# Refining a minibinder against a DUF1697 protein

The starting design was a 94-residue minibinder, with two helices and five strands, set against a DUF1697 domain-containing protein from Microbacterium. All structures and binding outcomes here were predicted by computation, and none was measured in an experiment.

Target sequence: MAIHEEFGVDTPVIHRTHAQLVSSESAQPFPGGEVKSVHAMFLEGAPSGGAIEALQQRLRDTERIALIGDDLWIDYGAGGVHSTKLTGTVLDRALGVAGTARNLRTTRTLIELTA

Starting binder: RREREREREREIERALERGLPVLSRPRPDEDFDENSFYLLMPRRDGSSFLVLRLTDDDRIEVTEYRLRRGRATRLRRVVRSKAEAAAAVREFRR

Predicted starting complex, target first:
Amino acid sequence: MAIHEEFGVDTPVIHRTHAQLVSSESAQPFPGGEVKSVHAMFLEGAPSGGAIEALQQRLRDTERIALIGDDLWIDYGAGGVHSTKLTGTVLDRALGVAGTARNLRTTRTLIELTA
Amino acid sequence: RREREREREREIERALERGLPVLSRPRPDEDFDENSFYLLMPRRDGSSFLVLRLTDDDRIEVTEYRLRRGRATRLRRVVRSKAEAAAAVREFRR
């Protein structure tokens, strides 16, 4: 079976080491947030200049973001992921780079498994 | 589009050869939710790798593949606890 059959045709390839994951999670400002509401979006590279400022203007009162290296941390808060206006299309356009997101539960599991 | 596919395939192969974890989106033929992930843990010699998936019941689906010339062959798939999966990853990397 070819590798692309397992990972999809248009899926971006994004890699992080254990050290990178630990550094990002330990620096992010939402450690006490709800583990299914806090997400890390792992970017392929640096977002476009001004992208974080533009995203800040689009946040609901319950939503927060922080860029830690090339990882965009998002706390969707009480509004939740389901009703967010910070959709994949919005994020892709604002950031100018591709990424893939995992919630905090999954990210902490990744850290545990890559130790 | 086809060129992008081949470039991504080469990127995955290079990451596996270097022994780096690779994050990817779920395959189209599997249920997706925010708790699911793929993690590639290459064997140090690059001959095989593991794909890990967090299940809804907080266990880890561990799938071992053999990688040869850009083709992956599934050898086995086993569902394990998080602790067992971590131990298997450590042993796999020997």

The binder's helix 1 lay across the target's N-terminal region, from Ile3 to Val13. Its strand 1 paired with the backbone of target Ile14, while binder Phe37, Leu39 and Leu52 rested against the target's C-terminal helix, around Leu110 and Leu113. In each round, a script made substitutions in the best binder so far, called the baseline.

## Helix 1 and the margins of the site

Round 1 made E11Q in helix 1, where Glu11 leaned on target Val13. The predicted verdict was an equivalent binder, and the baseline stayed. Gln11 only grazed Val13, while binder Arg8 gained a salt bridge to target Glu44 but lost other contacts. The charge at position 11 apparently mattered little.

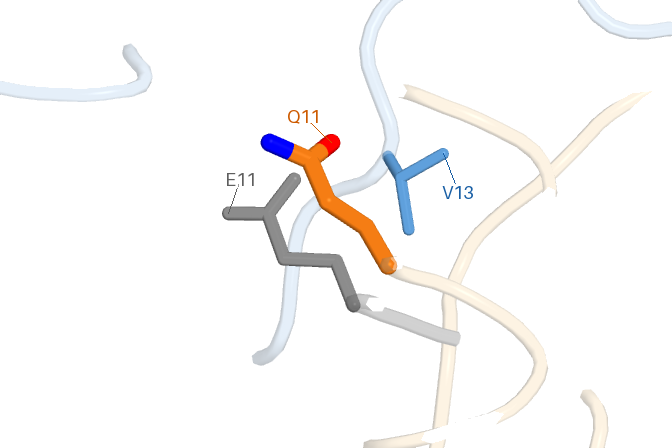
E11Q beside target Val13, with the old side chain in gray, the new one in orange and target residues in blue. Dashes in these pictures mark polar contacts in a single prediction; the text counts only contacts that most of the models share.

Round 2 combined L23H+E34P+A86K. Leu23 paired with target Ile14 and touched Phe42 and Leu110. Glu34 hydrogen-bonded to target His39 and Thr106, and Ala86 skimmed Glu112 and Leu113. Modelled with the target, this variant was seemingly a weaker binder and was dropped. The pose shifted, and although Lys86 reached target Leu113 and Ala115, the contacts made by Leu23 and Glu34 disappeared. Histidine may have been too polar for its hydrophobic surroundings, and proline lacks a backbone NH, but neither was tested alone.

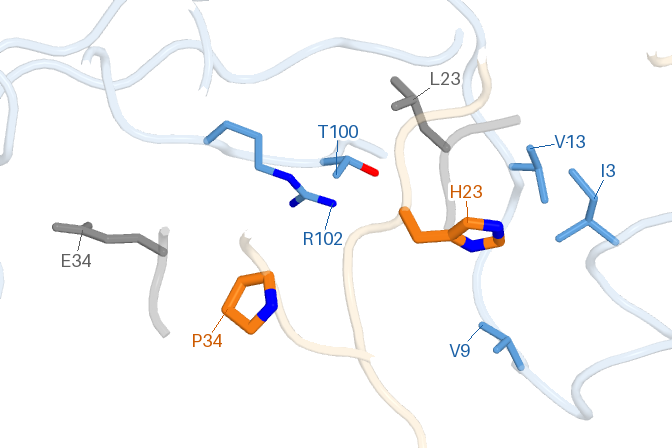
L23H+E34P, with the old binder laid onto the new pose, near target Ile3, Val9, Val13, Thr100 and Arg102.

Round 3 placed G70L in a loop where Gly70 hardly reached target Ala2 and Ile3. The substitution was predicted to strengthen binding and entered the baseline. Leu70 formed a backbone-to-backbone hydrogen bond with target Ile3. Since the gain involved the main chain, replacing flexible glycine probably steadied the loop in a shape suited to pairing.

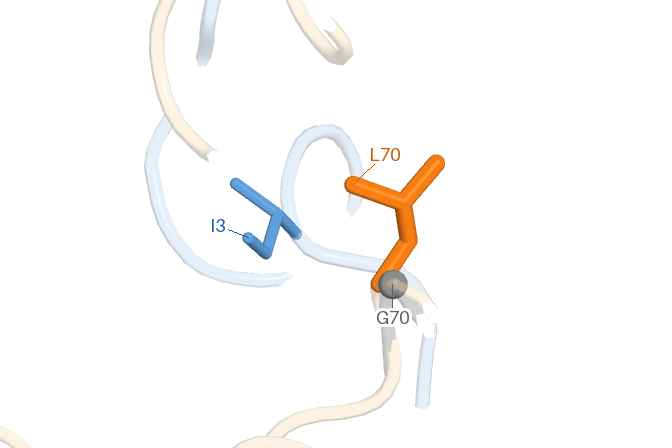
G70L beside target Ile3.

## The loops facing the target

Round 4 made A15Q+N35L. Ala15 brushed target His15, and Asn35 brushed target Arg105. In the model, the pair seemed to leave affinity lower, so it was discarded. Gln15 settled against His15, but Leu35 found no lasting partner, and binder Pro21 lost its hold on target Arg16 and Thr17, including a backbone hydrogen bond. That loosening may have outweighed the added packing.

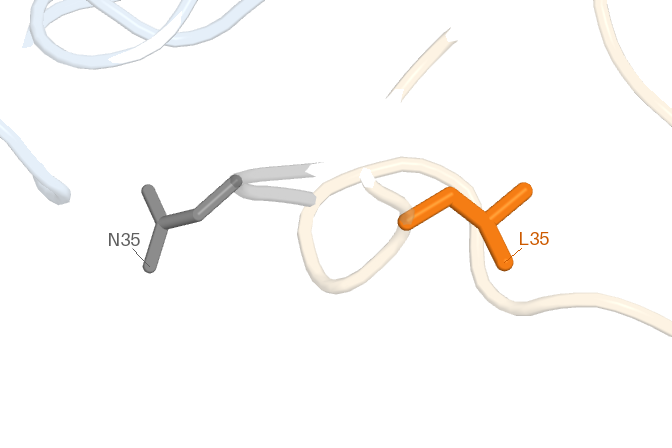
N35L, with the old binder laid onto the new pose and no target residue near enough to draw.

Round 5 tried P28H at a loop position with no consistent target contact. The prediction flagged it as possibly neutral for affinity, and the baseline was kept. His28 did not engage the target either, which likely explained the indifference.

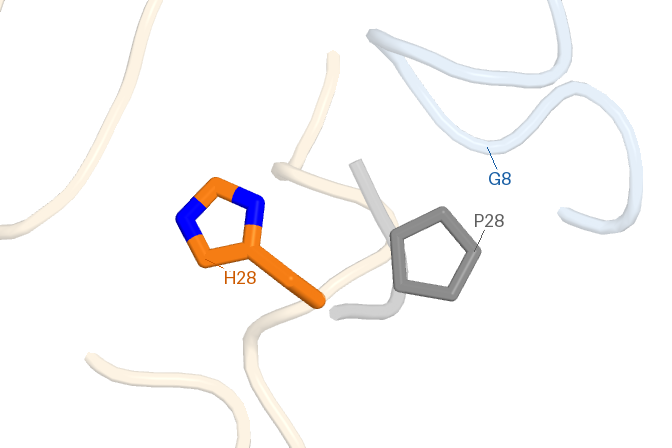
P28H near target Gly8.

Round 6 paired L20I+N35R. Leu20 lay against target His15, and Asn35 was at the fringe of target Arg105. The computed verdict was an impaired binder, which was set aside. Ile20 retained the His15 contact, Arg35 made no stable one, and binder Pro21 again lost packing against target Arg16. Both variants replacing Asn35 had fared worse, hinting that asparagine supported its loop, though each carried another substitution.

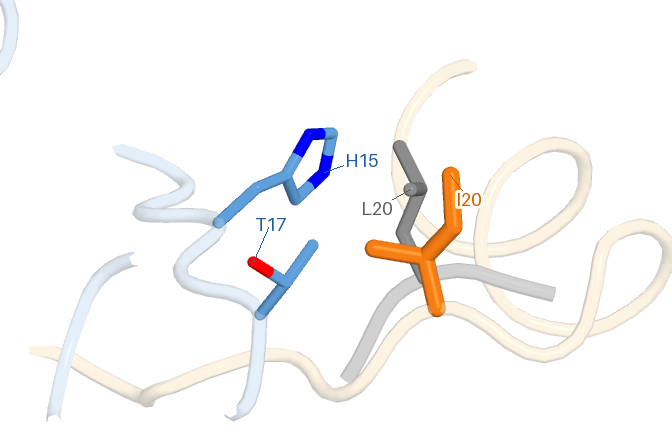
L20I near target His15 and Thr17.

## Around the target's C-terminal helix

Round 7 introduced F37I+K82L+A86I. Phe37 touched target Thr106, Leu110 and Leu113. Lys82 hydrogen-bonded to target Thr109 but sat near the like charge of Arg105, and Ala86 touched Glu112. The modelled variant appeared to be a stronger binder and became the baseline. Ile37 now met target Thr109, Leu82 covered Thr109 and Leu113, and Ile86 stayed on Glu112. Removing a repulsive charge and adding aliphatic surface plausibly suited this helix, although the credit belonged to the set.

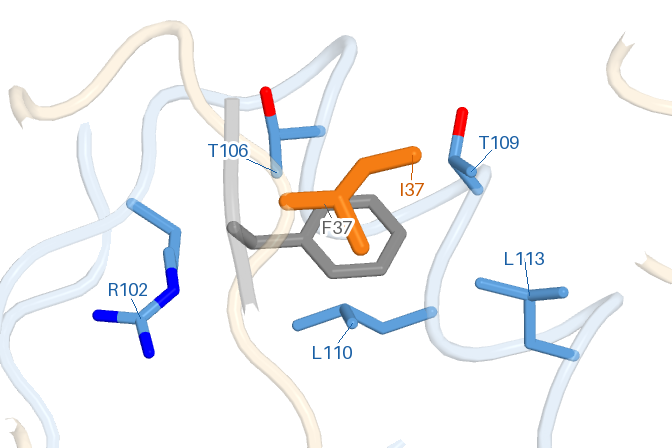
F37I among target Arg102, Thr106, Thr109, Leu110 and Leu113.

Round 8 made R8L+E13R+L39V. Arg8 formed salt bridges with target Asp10 and Glu44 and hydrogen-bonded to the Thr11 backbone. Glu13 touched target Met1 and Ile3, and Leu39 touched Leu110, Leu113 and Thr114. Together the substitutions were predicted to weaken binding sharply, and they were rejected. The model could not place this binder reliably, so no new contacts could be read. Leucine could not have replaced arginine's polar bonds, and valine may have been too short for the helix.

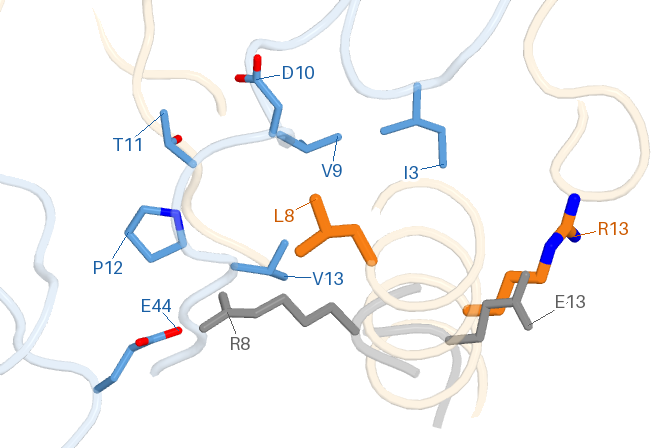
R8L+E13R near target Ile3, Val9 to Val13, and Glu44.

Round 9 tested L52F in strand 3, where Leu52 rested on target Leu113. It seemed to leave predicted affinity lower and was not kept. Phe52 still touched Leu113, but binder Glu34 lost its contact with target His39 and its backbone bond to Asn103. In this baseline, the larger ring may have disturbed the neighbouring loop.

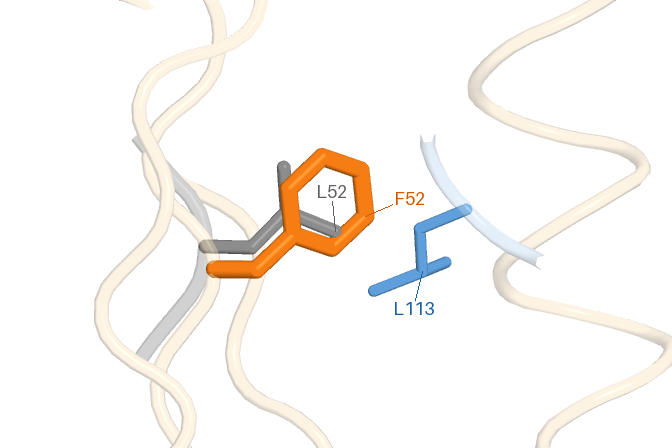
L52F beside target Leu113.

Round 10 combined R27N+S36L+R68F. Arg27 hydrogen-bonded to the backbone of target Glu5, Ser36 lightly touched Arg102 and Thr106, and Arg68 grazed Met1. The model suggested no real change in affinity, so the baseline stood. Asn27 and Phe68 made no persistent contacts, and Leu36 remained marginal. These side chains probably contributed little, unless their effects cancelled.

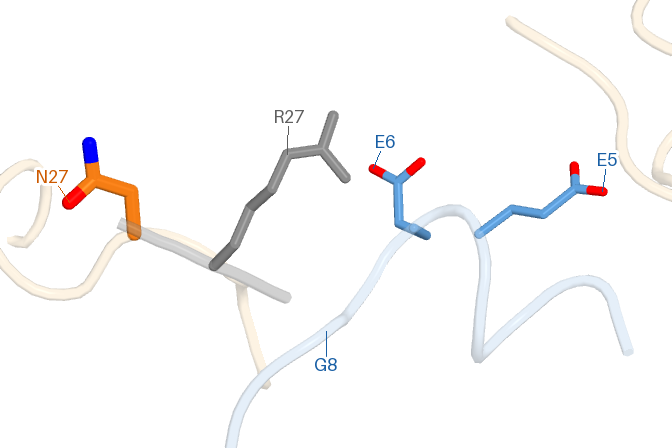
R27N near target Glu5, Glu6 and Gly8.

## Strand 1 and its neighbours

Round 11 made L23I+S24L+L52F. Leu23 paired with target Ile14 and touched Arg16, Phe42 and Leu110. Ser24 touched target Phe7 and hydrogen-bonded to the backbone of Pro12 and Ile14, while Leu52 met Leu113. The predicted verdict was an improved binder, and all three substitutions were carried forward.

Ile23 kept the pairing but let go of Leu110, and Phe52 stayed on Leu113. Leu24 lay against target Phe7, joined by binder Val51 and Tyr65, and its backbone bonded to target Arg102. Isoleucine favors strands, and leucine could have helped bury Phe7. Because L52F had scored worse alone, the strand 1 pair presumably either outweighed it or accommodated it.

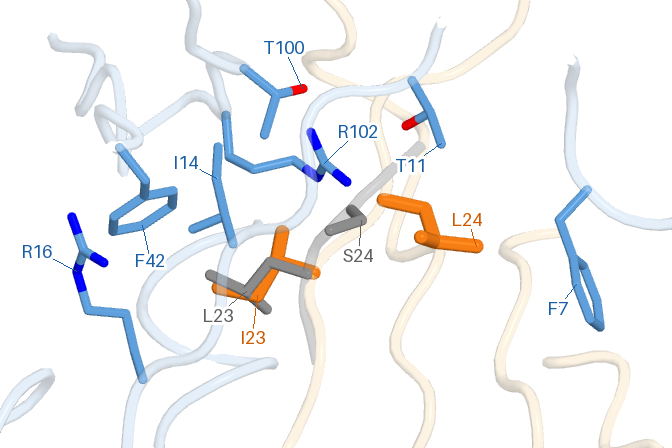
L23I+S24L among target Phe7, Thr11, Ile14, Arg16, Phe42, Thr100 and Arg102.

Round 12 tried S36A, where the backbone of Ser36 hydrogen-bonded to target Arg102. In the modelled complex this looked like a weaker binder, and serine was retained. Ala36 preserved the bond, though binder Glu34 lost contact with target Asn103. The contacts offered no clear explanation, and a strict need for the hydroxyl was doubtful because leucine had been tolerated in round 10.

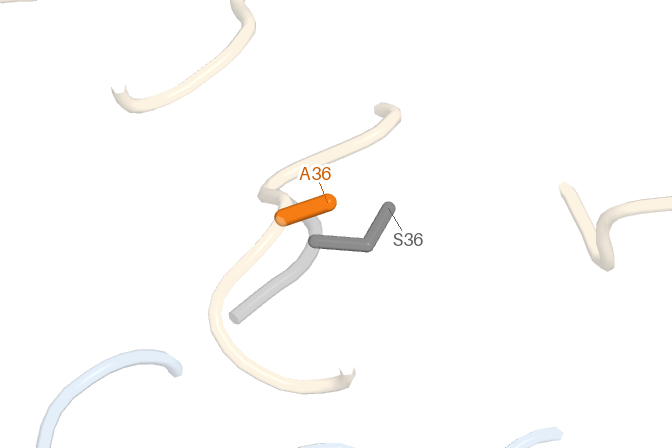
S36A, with no target residue close enough to draw.

Round 13 combined R8V+R27H+L39W. Arg8 bonded to target Glu44 and the Thr11 backbone, Arg27 bonded to the backbone of target Glu5, and Leu39 lay on Leu110, Leu113 and Thr114. The set was computed to weaken binding greatly and was abandoned. Val8 and His27 scarcely reached the target. Trp39 kept leucine's partners, but binder Pro21 lost its backbone bond to target Arg16. Losing Arg8 was a likely cause, yet both rounds that replaced it also changed Leu39, so their roles could not be separated.

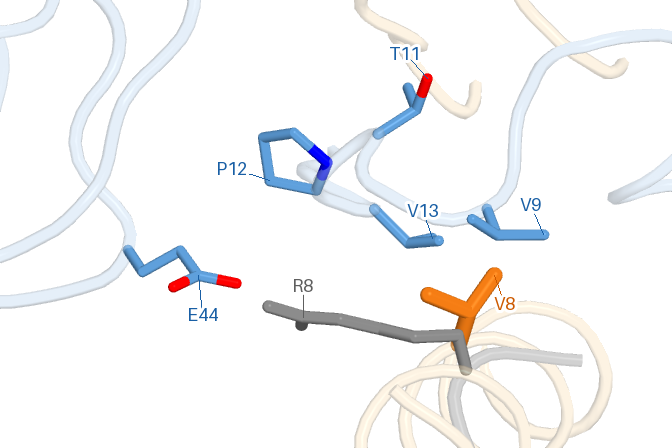
R8V near target Val9, Thr11, Pro12, Val13 and Glu44.

Round 14 restored three starting residues with I23L+I37F+I86A. Ile23 paired with target Ile14 and touched Arg16 and Phe42, Ile37 contacted Arg102 and Thr109, and Ile86 touched Glu112. This seemed to leave predicted affinity far lower, so the isoleucines stayed. Leu23 and Phe37 both reached target Leu110, but their predecessors' contacts with Arg16 and Thr109 were gone, and Ala86 only skimmed Leu113. The isoleucines apparently fitted better as a group, whatever each contributed.

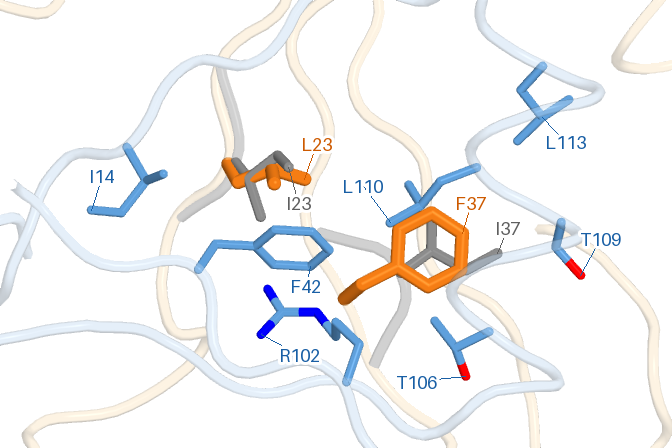
I23L+I37F among target Ile14, Phe42, Arg102, Thr106, Thr109, Leu110 and Leu113.

## The two helices and the approach to strand 1

Round 15 made I12L+V89S. Ile12, in helix 1, touched target Ile3 and Val13, and Val89, in helix 2, touched target Leu113. The prediction pointed to a possible affinity gain, and the pair joined the baseline. Leu12 kept the same partners, while Ser89 hydrogen-bonded to the backbone of Leu113. Leucine favors helices, and serine may have satisfied an exposed carbonyl at the end of the target's helix. Either or both could have helped.

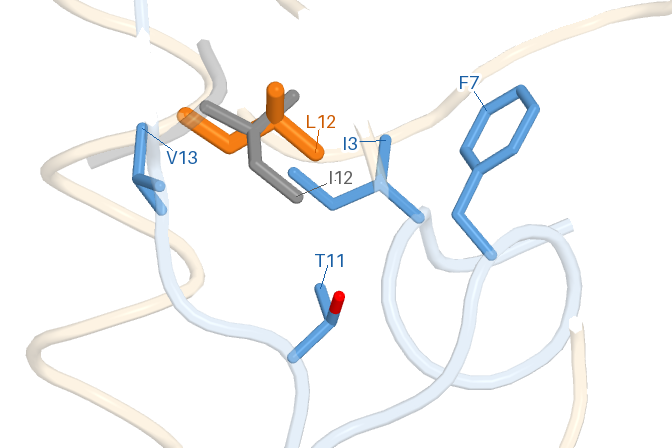
I12L near target Ile3, Phe7, Thr11 and Val13.

Round 16 combined L12F+P21W+I23V. Leu12 touched target Ile3 and Val13, and Pro21 lay along Arg16, Thr17 and Thr114. Ile23 paired with target Ile14 and touched Arg16, Phe42 and Thr100. The computed verdict was a severely impaired binder, which was not adopted. Phe12 added target Val9, but binder Glu9 lost its bond to target His4. Trp21 and Val23 kept their backbone bonds, yet Trp21 lost packing against Arg16 and Val23 lost all its packing. The aromatics may have been too bulky, and valine too small.

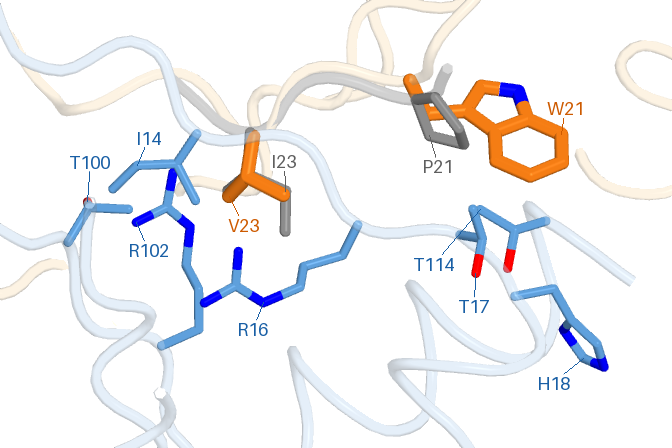
P21W+I23V near target Ile14, Arg16, Thr17, His18, Thr100, Arg102 and Thr114.

## The interface as a whole

The best design was the baseline from round 15, carrying I12L+L23I+S24L+F37I+L52F+G70L+K82L+A86I+V89S. It had a confidently modelled interface and was predicted to bind far better than the starting design.

Final binder: RRERERERERELERALERGLPVILRPRPDEDFDENSIYLLMPRRDGSSFLVFRLTDDDRIEVTEYRLRRLRATRLRRVVRSLAEAIAASREFRR

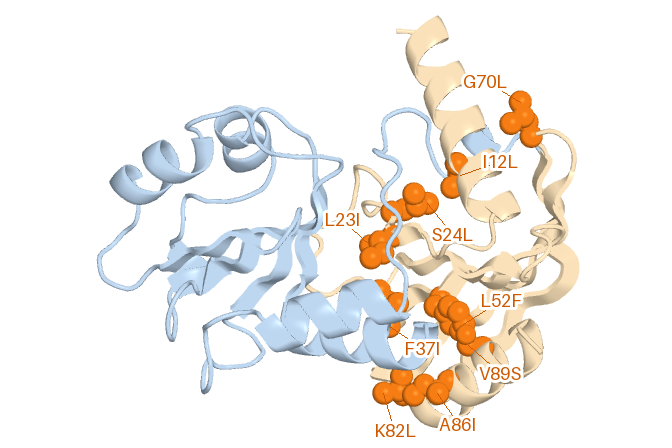
The final complex, with the target in pale blue, the binder in pale orange and side chains differing from the start as orange spheres.

The predictions favored backbone pairing supported by medium-sized aliphatic side chains. Binder Pro21, Ile23 and Leu70 bonded to the backbone of target Arg16, Ile14 and Ile3, respectively. Binder Leu12 covered target Ile3 and Val13, and Leu24 joined a hydrophobic cluster around target Phe7. Along the target's C-terminal helix, the favored binder residues were Ile37, Leu39 and Ile86, with uncharged Leu82 nearby and a small hydrogen-bond donor at 89.

The predictions also favored keeping binder Arg8 for target Glu44, and the Glu34, Asn35 and Ser36 loop beside target Arg102 and Asn103. They disfavored variants with a hydrophobic residue at binder position 8, histidine or valine at 23, or large aromatics at 12, 21 or 39, though all that evidence came from combined substitutions. Phenylalanine at 52 was favored only alongside the strand 1 changes, and substitutions at peripheral positions such as 11 and 28 offered no predicted gain.